The target is a DUF4440 domain-containing protein from Streptomyces, possibly just one domain of it.

Target sequence: MSQESEDVNAAIAGELRLMDPAVRASRSLAGALLDPEFVEVGASGRRWTYEEMLSALPGLDGGGADRPRHEPSDMAGEVLGPGLVHLTYETVLDGARARRSSLWRRRAGETAWRMYYHQATPVPAGAGSPDRTPPAPDGPA

The binder, an antibody Fv numbered sequentially along each chain, starts as: VH: EVQLQQSGAEVVRSGASVKLSCTASGFSINAYIMHWVKQRPEKGLEWIGWINDDQHTNYVPKFQGKATMTADTSSNTAYLQLSSLTSEDTAVYYCNAHDVLDGLAAEYWGQGTLVTVSA VL: DIVMTQSQKFMSTSVGDRVSITCKASQNAPIYFAWYQQKPGQSPKLMIYSASFRNTGVPDRFTGSGSGTDFTLTISNMQSEDLADYFCQQHWDDDLTFGAGTKLELK

The predicted pose of the binder on its target:
Amino acid sequence: MSQESEDVNAAIAGELRLMDPAVRASRSLAGALLDPEFVEVGASGRRWTYEEMLSALPGLDGGGADRPRHEPSDMAGEVLGPGLVHLTYETVLDGARARRSSLWRRRAGETAWRMYYHQATPVPAGAGSPDRTPPAPDGPA
Amino acid sequence: EVQLQQSGAEVVRSGASVKLSCTASGFSINAYIMHWVKQRPEKGLEWIGWINDDQHTNYVPKFQGKATMTADTSSNTAYLQLSSLTSEDTAVYYCNAHDVLDGLAAEYWGQGTLVTVSA
Amino acid sequence: DIVMTQSQKFMSTSVGDRVSITCKASQNAPIYFAWYQQKPGQSPKLMIYSASFRNTGVPDRFTGSGSGTDFTLTISNMQSEDLADYFCQQHWDDDLTFGAGTKLELK
């Protein structure tokens, strides 16, 4: 397996771990998957920093049986440079679709990959789609 | 070097409780999600629940009230307590550490602990 | 609960064969899907995670595929050390579940 394939797989694994209820319930574990300079722009347009994201994550149910989860699909990755992977994918939550972009970074001399940037762009339900549902608000995630 | 070492086999009376241990060496359980799994020969693998580094837990409903998971970071040990034991609790119990922090996923399993419930 | 169904409890095979083990989930288990191998007297061993990614040290002859509700583990050029029980597992739902297993046996 090529180094680039390993880097993409590591970033995808990290993205999926950040969706794990056990991880999201822990500030320490979730924080270890985020770059200290992390920024997210959610579907609402709200900008989240590292500290804001980690403070908000425990407010979500960390494993309740009925907790809704974004259903990911079409996960794809590309190495943009040494220690830098760009991921794209789509999510569905209660019929609300969003296209997502993440940048994962591994700093020189480290083995850990951390999410540096995430952006969600909602797919409008009224844009000719017969399957539309209202977009759910993005929380931290 | 890197391993999960589980406590030894147990023979316990029906109605009693037992506490199983799972000690990590070569890594800190604080960087992992710890899982417990029950295995009976004819029933396959049954997941019990998870516990994270902040002591937050989740249990499959059938194990709610039956199983209690705890962890002690100072001894690097996860515990599973089983209460009100019946013959249905006779099984091998595995602990499992799922890596959260490093690159490609890694997973460690303990060797399993046989619990035998006697009348 | 998401019920994981492995319709074949036993599969007879020969060294060198291509073997496909299937698993059907009762509802979507997006990418949160794994395959485990277990040999007698041993703990389970993770083979495939996230539906298609080989775990460290797993030979290239093991391939995971599928998404949604239909998943397949394929072993190309089956070797004698591959004779084992194979379990699928989903971790999309908070109630993680395993399939009942498929045991590979020599013809």
């Amino acid at each position: 397996m090529s180094q680039e394939s390993e880097d993409v797989n590591a970033a995808i694994a990290g993205e999926l771990r950040l969706m794990d209820p056990a991880v999201r319930a822990s500030r320490s574990l979730a924080g270890a998957l985020l770059d200290p300079e992390f920024v997210e722009v959610g579907a609402s347009g709200r900008r989240w920093t590292y500290e804001e994201m980690l403070s908000a994550l425990p407010g979500l149910d960390g494993g309740g049986a009925d907790r809704p989860r974004h259903e990911p699909s079409d996960m794809a990755g590309e190495v943009l440079g040494p220690g830098l992977v760009h991921l794209t994918y789509e999510t569905v939550l209660d019929g609300a679709r969003a296209r997502r972009s993440s940048l994962w970074r591994r700093r020189a001399g480290e083995t850990a990959w951390r999410m540096y940037y995430h952006q969600a762009t909602p797919v409008p339900a009224g844009a000719g789609s017969p399957d539309r549902t209202p977009p759910a608000p993005d929380g931290p995630a | 070097e890197v391993q999960l070492q589980q406590s030894g086999a147990e023979v316990v009376r029906s109605g009693a409780s037992v506490k199983l241990s799972c000690t990590a060496s070569g890594f800190s359980i604080n960087a992992y999600i710890m899982h417990w799994v029950k295995q009976r020969p004819e029933k396959g693998l049954e997941w019990i629940g998870w516990i994270n580094d902040d002591q937050h837990t989740n249990y499959v409903p059938k194990f709610q009230g039956k199983a209690t998971m705890t962890a002690d970071t100072s001894s690097n040990t996860a515990y599973l307590q089983l209460s009100s034991l019946t013959s249905e609790d006779t099984a091998v119990y595995y602990c499992n550490a799922h890596d959260v922090l490093d690159g490609l996923a890694a997973e460690y399993w303990g060797q399993g602990t046989l619990v035998t419930v006697s009348a | 609960d998401i019920v994981m169904t492995q319709s074949q409890k036993f599969m007879s095979t020969s060294v060198g064969d291509r073997v496909s083990i299937t698993c059907k989930a009762s509802q979507n288990a997006p990418i949160y899907f794994a395959w485990y191998q277990q040999k007698p007297g041993q703990s389970p061993k993770l083979m495939i995670y996230s539906a298609s990614f080989r775990n460290t040290g797993v030979p290239d002859r093991f391939t995971g595929s599928g998404s949604g509700t239909d998943f397949t583990l394929t072993i190309s050029n089956m070797q004698s050390e591959d004779l084992a029980d194979y379990f699928c597992q989903q971790h999309w739902d908070d109630d993680l579940t395993f399939g009942a297993g498929t045991k590979l046996e020599l013809k």

The target's site is largely helical, offering hydrophobic residues such as Leu16, Ala22, Val23 and Leu29 alongside Arg17. Loop residues Arg69 and His70 and strand residues Glu71 and Pro72 extend it. All structures and binding outcomes here come from computation, not measurement. Each step is compared with the baseline, the best design so far.

What does heavy-chain p.Asn52Thr do in CDR-H2?

Prediction: It underperforms badly in silico. Asn52 hydrogen-bonds to the backbone of target Ala22, whereas the variant cannot be placed reliably on the target. Threonine is polar but shorter, and may not reach that backbone.

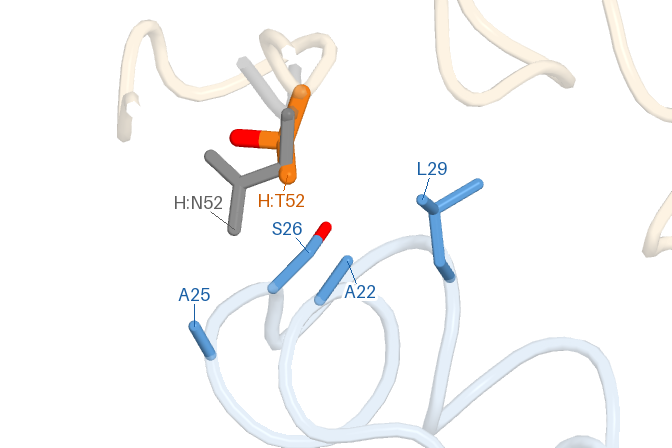
Heavy-chain p.Asn52Thr near target Ala22 and Ala25, with the old side chain gray, the new one orange and target residues blue. Each close-up shows one of several predicted models, with close polar atoms joined by dashes; only those that persist from model to model count as bonds in the text.

What follows from pairing heavy-chain p.His56Lys in CDR-H2 with p.Gly103Pro in CDR-H3?

Prediction: The pair is predicted to bind better and becomes the baseline. Lys56 keeps histidine's contact with target Ala25 and adds a hydrogen bond to its backbone. Pro103 rests against target Ala13, which glycine only grazed, and may stiffen the loop. Light-chain Ile31 gains target Pro72, while light-chain Tyr32 loses its packing and hydrogen bond with Leu16. Either mutation could be responsible for the improvement.

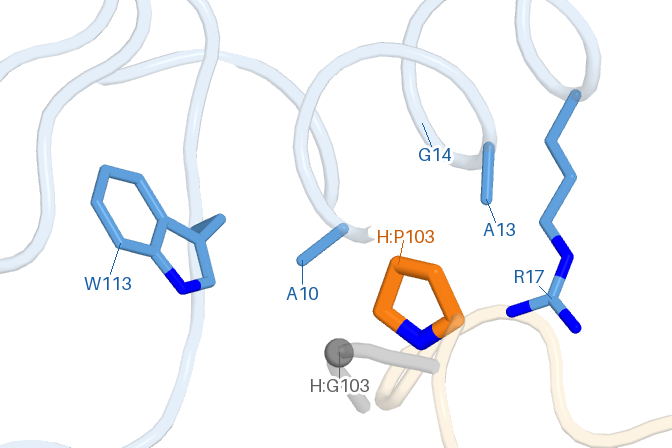
Heavy-chain p.Gly103Pro near target Ala10, Ala13 and Arg17.

How does light-chain p.Tyr32Asp fare in CDR-L1?

Prediction: It is predicted to be neutral and is not kept. Tyrosine lies against target Pro72, while aspartate makes no lasting contact. Other changes may compensate: light-chain Trp92, for example, loses packing on target Arg69 but gains Met19 and a hydrogen bond to the His70 backbone.

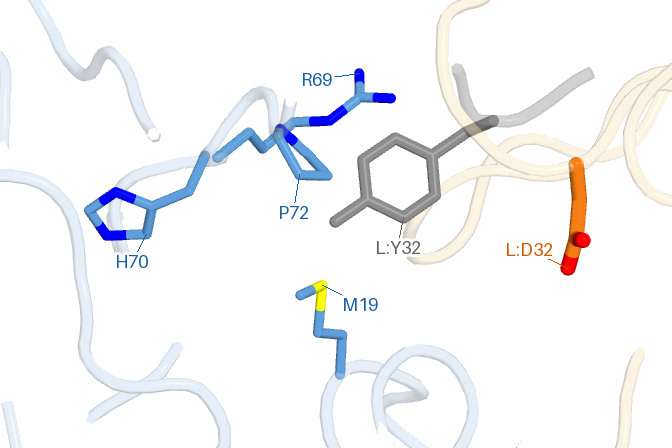
Light-chain p.Tyr32Asp near target Met19 and Pro72.

What happens with heavy-chain p.Val100Ile and p.Pro103Ala, both in CDR-H3?

Prediction: The predicted effect is negative. Val100 sits against target Val23, Leu29 and Leu33, and its backbone hydrogen-bonds to Arg17. Isoleucine still touches Arg17, Val23 and Leu29 but loses that bond and Leu33. Ala103 gives up proline's contact with target Ala13. Crowding or a looser loop could explain the decline, but the mutations are not separated.

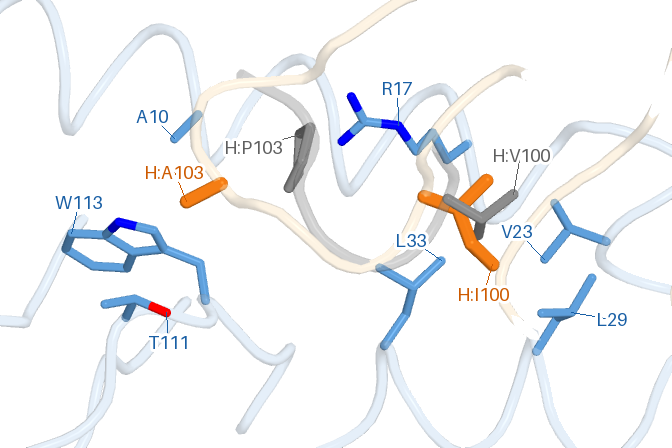
Heavy-chain p.Val100Ile and p.Pro103Ala near target Ala10, Arg17, Val23, Leu29 and Leu33.

And heavy-chain p.Asn52Ile together with p.His98Val in CDR-H3?

Prediction: This variant is predicted to bind far worse. No dependable pose emerges. Isoleucine's side chain cannot reproduce asparagine's hydrogen bond to target Ala22, making it the likelier cause. His98 has no steady target contact, though replacing it could disturb the loop.

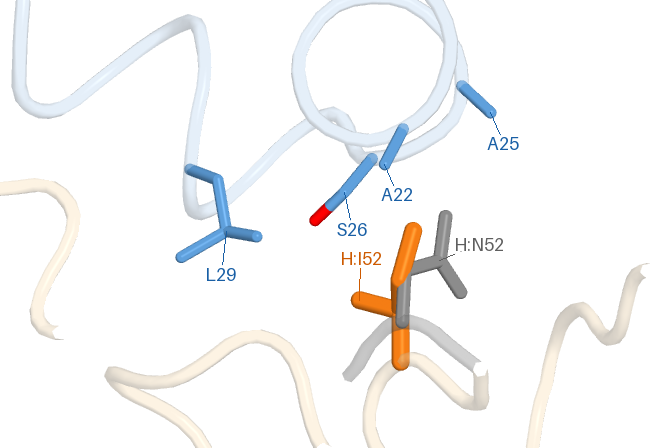
Heavy-chain p.Asn52Ile near target Ala22, Ala25 and Leu29.

What comes of light-chain p.Tyr32Phe?

Prediction: It outperforms the baseline in silico and is carried forward. Tyrosine packs only against target Pro72, while phenylalanine also reaches Leu16 and Met19. Dropping the hydroxyl probably lets the ring settle into this hydrophobic patch. Heavy-chain Trp50 meanwhile loses target Pro21.

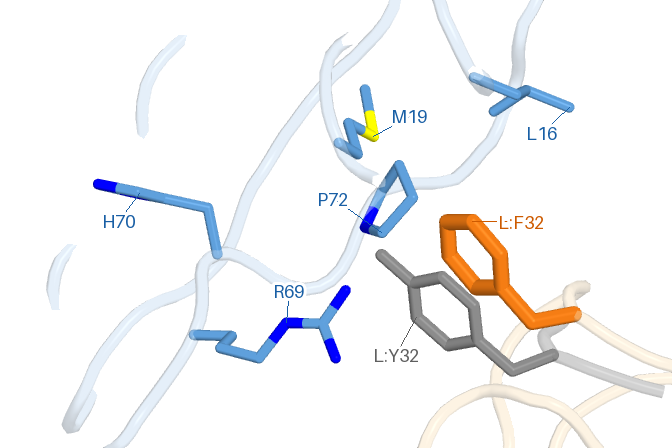
Light-chain p.Tyr32Phe near target Leu16, Met19 and Pro72.

How do light-chain p.Phe53Val in CDR-L2 and p.Asp94Met in CDR-L3 perform together?

Prediction: The predicted effect is negligible, so the baseline stands. Valine retains target Asn9 but loses Ile12. Methionine trades aspartate's hydrogen bond to the target Ala65 backbone for packing on Ala65 and Pro21. Heavy-chain Trp50 regains target Pro21 and light-chain Pro30 gains Pro72, so gains and losses may cancel.

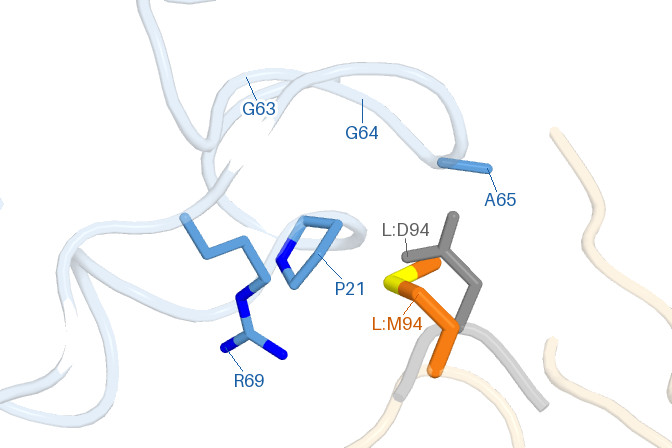
Light-chain p.Asp94Met near target Pro21, Ala65 and Arg69.

What is the effect of heavy-chain p.Asn52Lys?

Prediction: It is predicted to be strongly deleterious. The complex cannot be modelled with confidence. Lysine can donate hydrogen bonds, but its long, charged side chain probably fits poorly where asparagine meets the target Ala22 backbone.

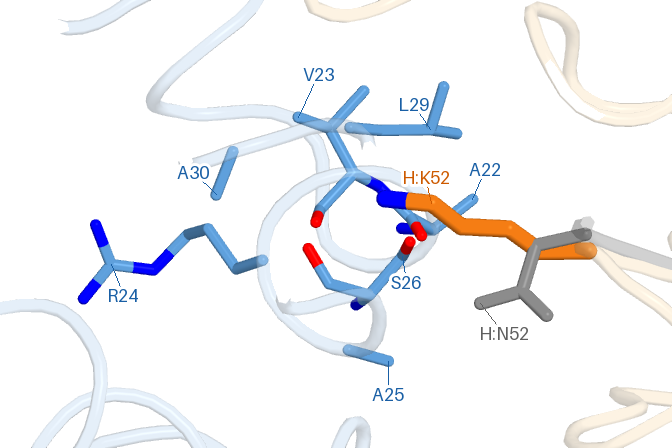
Heavy-chain p.Asn52Lys, laid onto the earlier design's pose, near target Ala22, Ala25 and Leu29.

Where does light-chain p.Phe32Met leave the design?

Prediction: It performs about equally in silico, and phenylalanine stays. Methionine keeps target Leu16 but lets go of Met19 and Pro72. Reaching Leu16 with a hydrophobic side chain may be what counts, since neither tyrosine nor aspartate does so in the step comparing them.

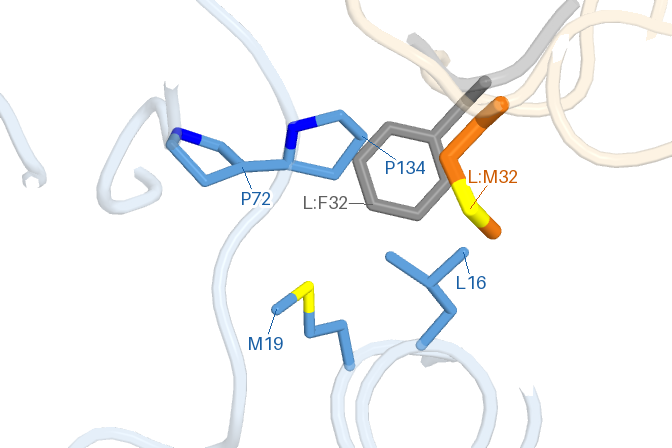
Light-chain p.Phe32Met near target Leu16, Met19 and Pro72.

What about heavy-chain p.Asp102Ser in CDR-H3 with light-chain p.Phe53Val?

Prediction: The combination is predicted to be beneficial and becomes the baseline. Ser102 preserves aspartate's backbone hydrogen bond to target Arg17, and the backbone of heavy-chain Leu104 now bonds to Arg17 too. Val53 again keeps target Asn9 and loses Ile12, while heavy-chain Trp50 and light-chain Pro30 make the same gains as before. Serine may help the loop close around Arg17, but neither mutation is tested alone.

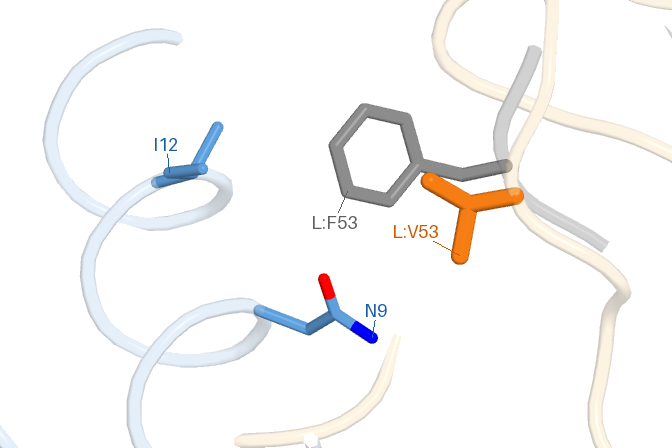
Light-chain p.Phe53Val near target Asn9 and Ile12.

What results from heavy-chain p.Ala31Gly in CDR-H1 plus light-chain p.Asp94Asn?

Prediction: Predicted binding is essentially unchanged, and neither is kept. Position 31 only skims target Leu29 with either residue, and position 94 stays loosely beside Pro21, Ala65 and Arg69. Such peripheral residues probably have little to lose.

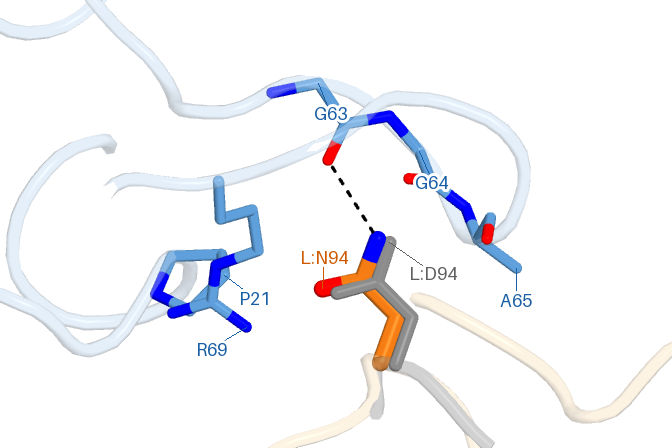
Light-chain p.Asp94Asn near target Pro21, Ala65 and Arg69.

How does heavy-chain p.Lys56Phe compare?

Prediction: It underperforms in silico. Phenylalanine still leans on target Ala25 but cannot form lysine's hydrogen bond to its backbone. That suggests the bond is useful and packing alone does not replace it.

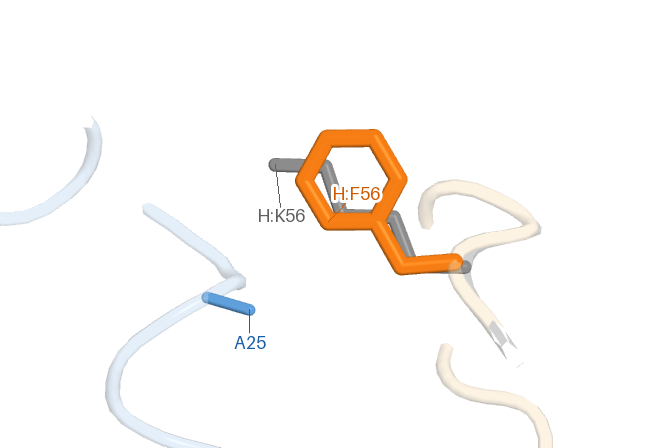
Heavy-chain p.Lys56Phe beside target Ala25.

What does light-chain p.Asp94Asn do by itself?

Prediction: It is predicted to be neutral and is set aside. Where aspartate only brushes the target, asparagine now packs against Ala65 and hydrogen-bonds to its backbone. The contacts do not explain why no gain follows.

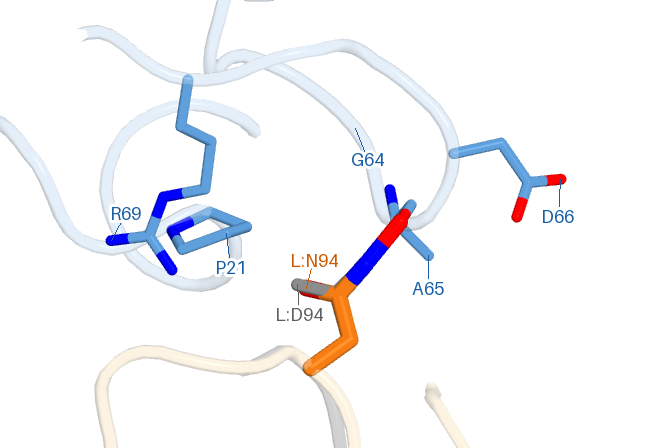
Light-chain p.Asp94Asn near target Gly64, Ala65 and Arg69.

And heavy-chain p.Asp54Glu in CDR-H2 with light-chain p.Ser50Thr in CDR-L2?

Prediction: The pair is predicted to bind about as well, leaving the baseline in place. Aspartate hardly meets target Ala25, whereas the longer glutamate contacts Ser26 and hydrogen-bonds to the backbones of Arg27 and Ser28. Thr50, like serine, stays marginal near target Leu16. The new bonds may merely replace bonds to water.

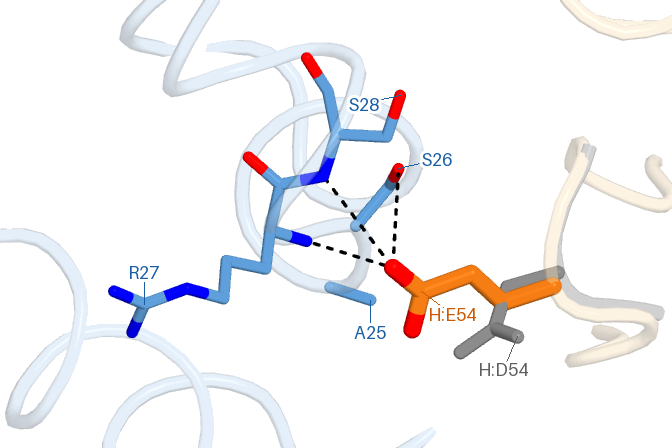
Heavy-chain p.Asp54Glu near target Ser26, Arg27 and Ser28.

What happens with heavy-chain p.Asn52Gln?

Prediction: The predicted effect is strongly negative. Asparagine both touches and hydrogen-bonds to target Ala22, but with glutamine no trustworthy pose is found. The same amide sits one carbon farther out, suggesting that exact reach matters as well as chemistry.

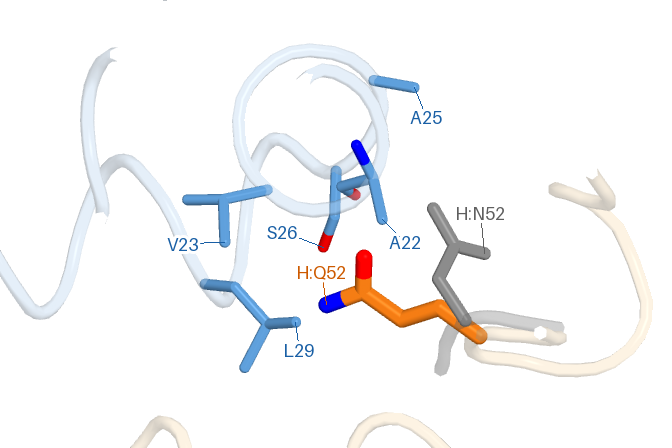
Heavy-chain p.Asn52Gln, laid onto the earlier design's pose, near target Ala22, Ala25 and Leu29.

The best design overall carries heavy-chain p.His56Lys, p.Asp102Ser and p.Gly103Pro with light-chain p.Tyr32Phe and p.Phe53Val. It is predicted to bind far better than the start, with a confidently modelled interface.

Final sequence: VH: EVQLQQSGAEVVRSGASVKLSCTASGFSINAYIMHWVKQRPEKGLEWIGWINDDQKTNYVPKFQGKATMTADTSSNTAYLQLSSLTSEDTAVYYCNAHDVLSPLAAEYWGQGTLVTVSA VL: DIVMTQSQKFMSTSVGDRVSITCKASQNAPIFFAWYQQKPGQSPKLMIYSASVRNTGVPDRFTGSGSGTDFTLTISNMQSEDLADYFCQQHWDDDLTFGAGTKLELK

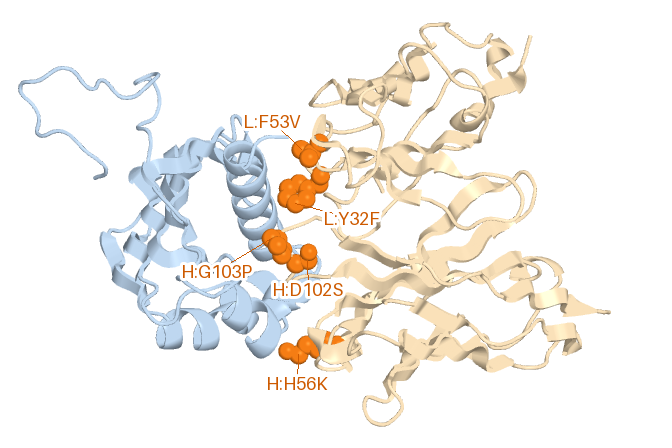
The whole final complex, with the target pale blue, the binder pale orange and side chains that differ from the start as orange spheres.

What, then, does this target want? The predictions favor short, precisely placed polar contacts along its backbone: above all heavy-chain Asn52 at target Ala22, with a donor such as heavy-chain Lys56 at Ala25. They favor a CDR-H3 whose backbone gathers around target Arg17 while a compact heavy-chain Val100 meets Val23, Leu29 and Leu33. Ser102 and Pro103 belong to that loop, though their individual worth is unresolved. At light-chain position 32, they favor hydrophobic phenylalanine or methionine against target Leu16.

Heavy-chain Trp50 on target Pro21 and Ala22, heavy-chain Asp53 at Ser26, and light-chain Asn28 and Trp92 along the Arg69 to Pro72 stretch also carry the modelled interface, but are never varied. Extra contacts from heavy-chain position 54 or light-chain position 94 bring no evident gain. The predictions argue against replacing heavy-chain Asn52, putting phenylalanine at heavy-chain position 56, or combining heavy-chain Ile100 with Ala103.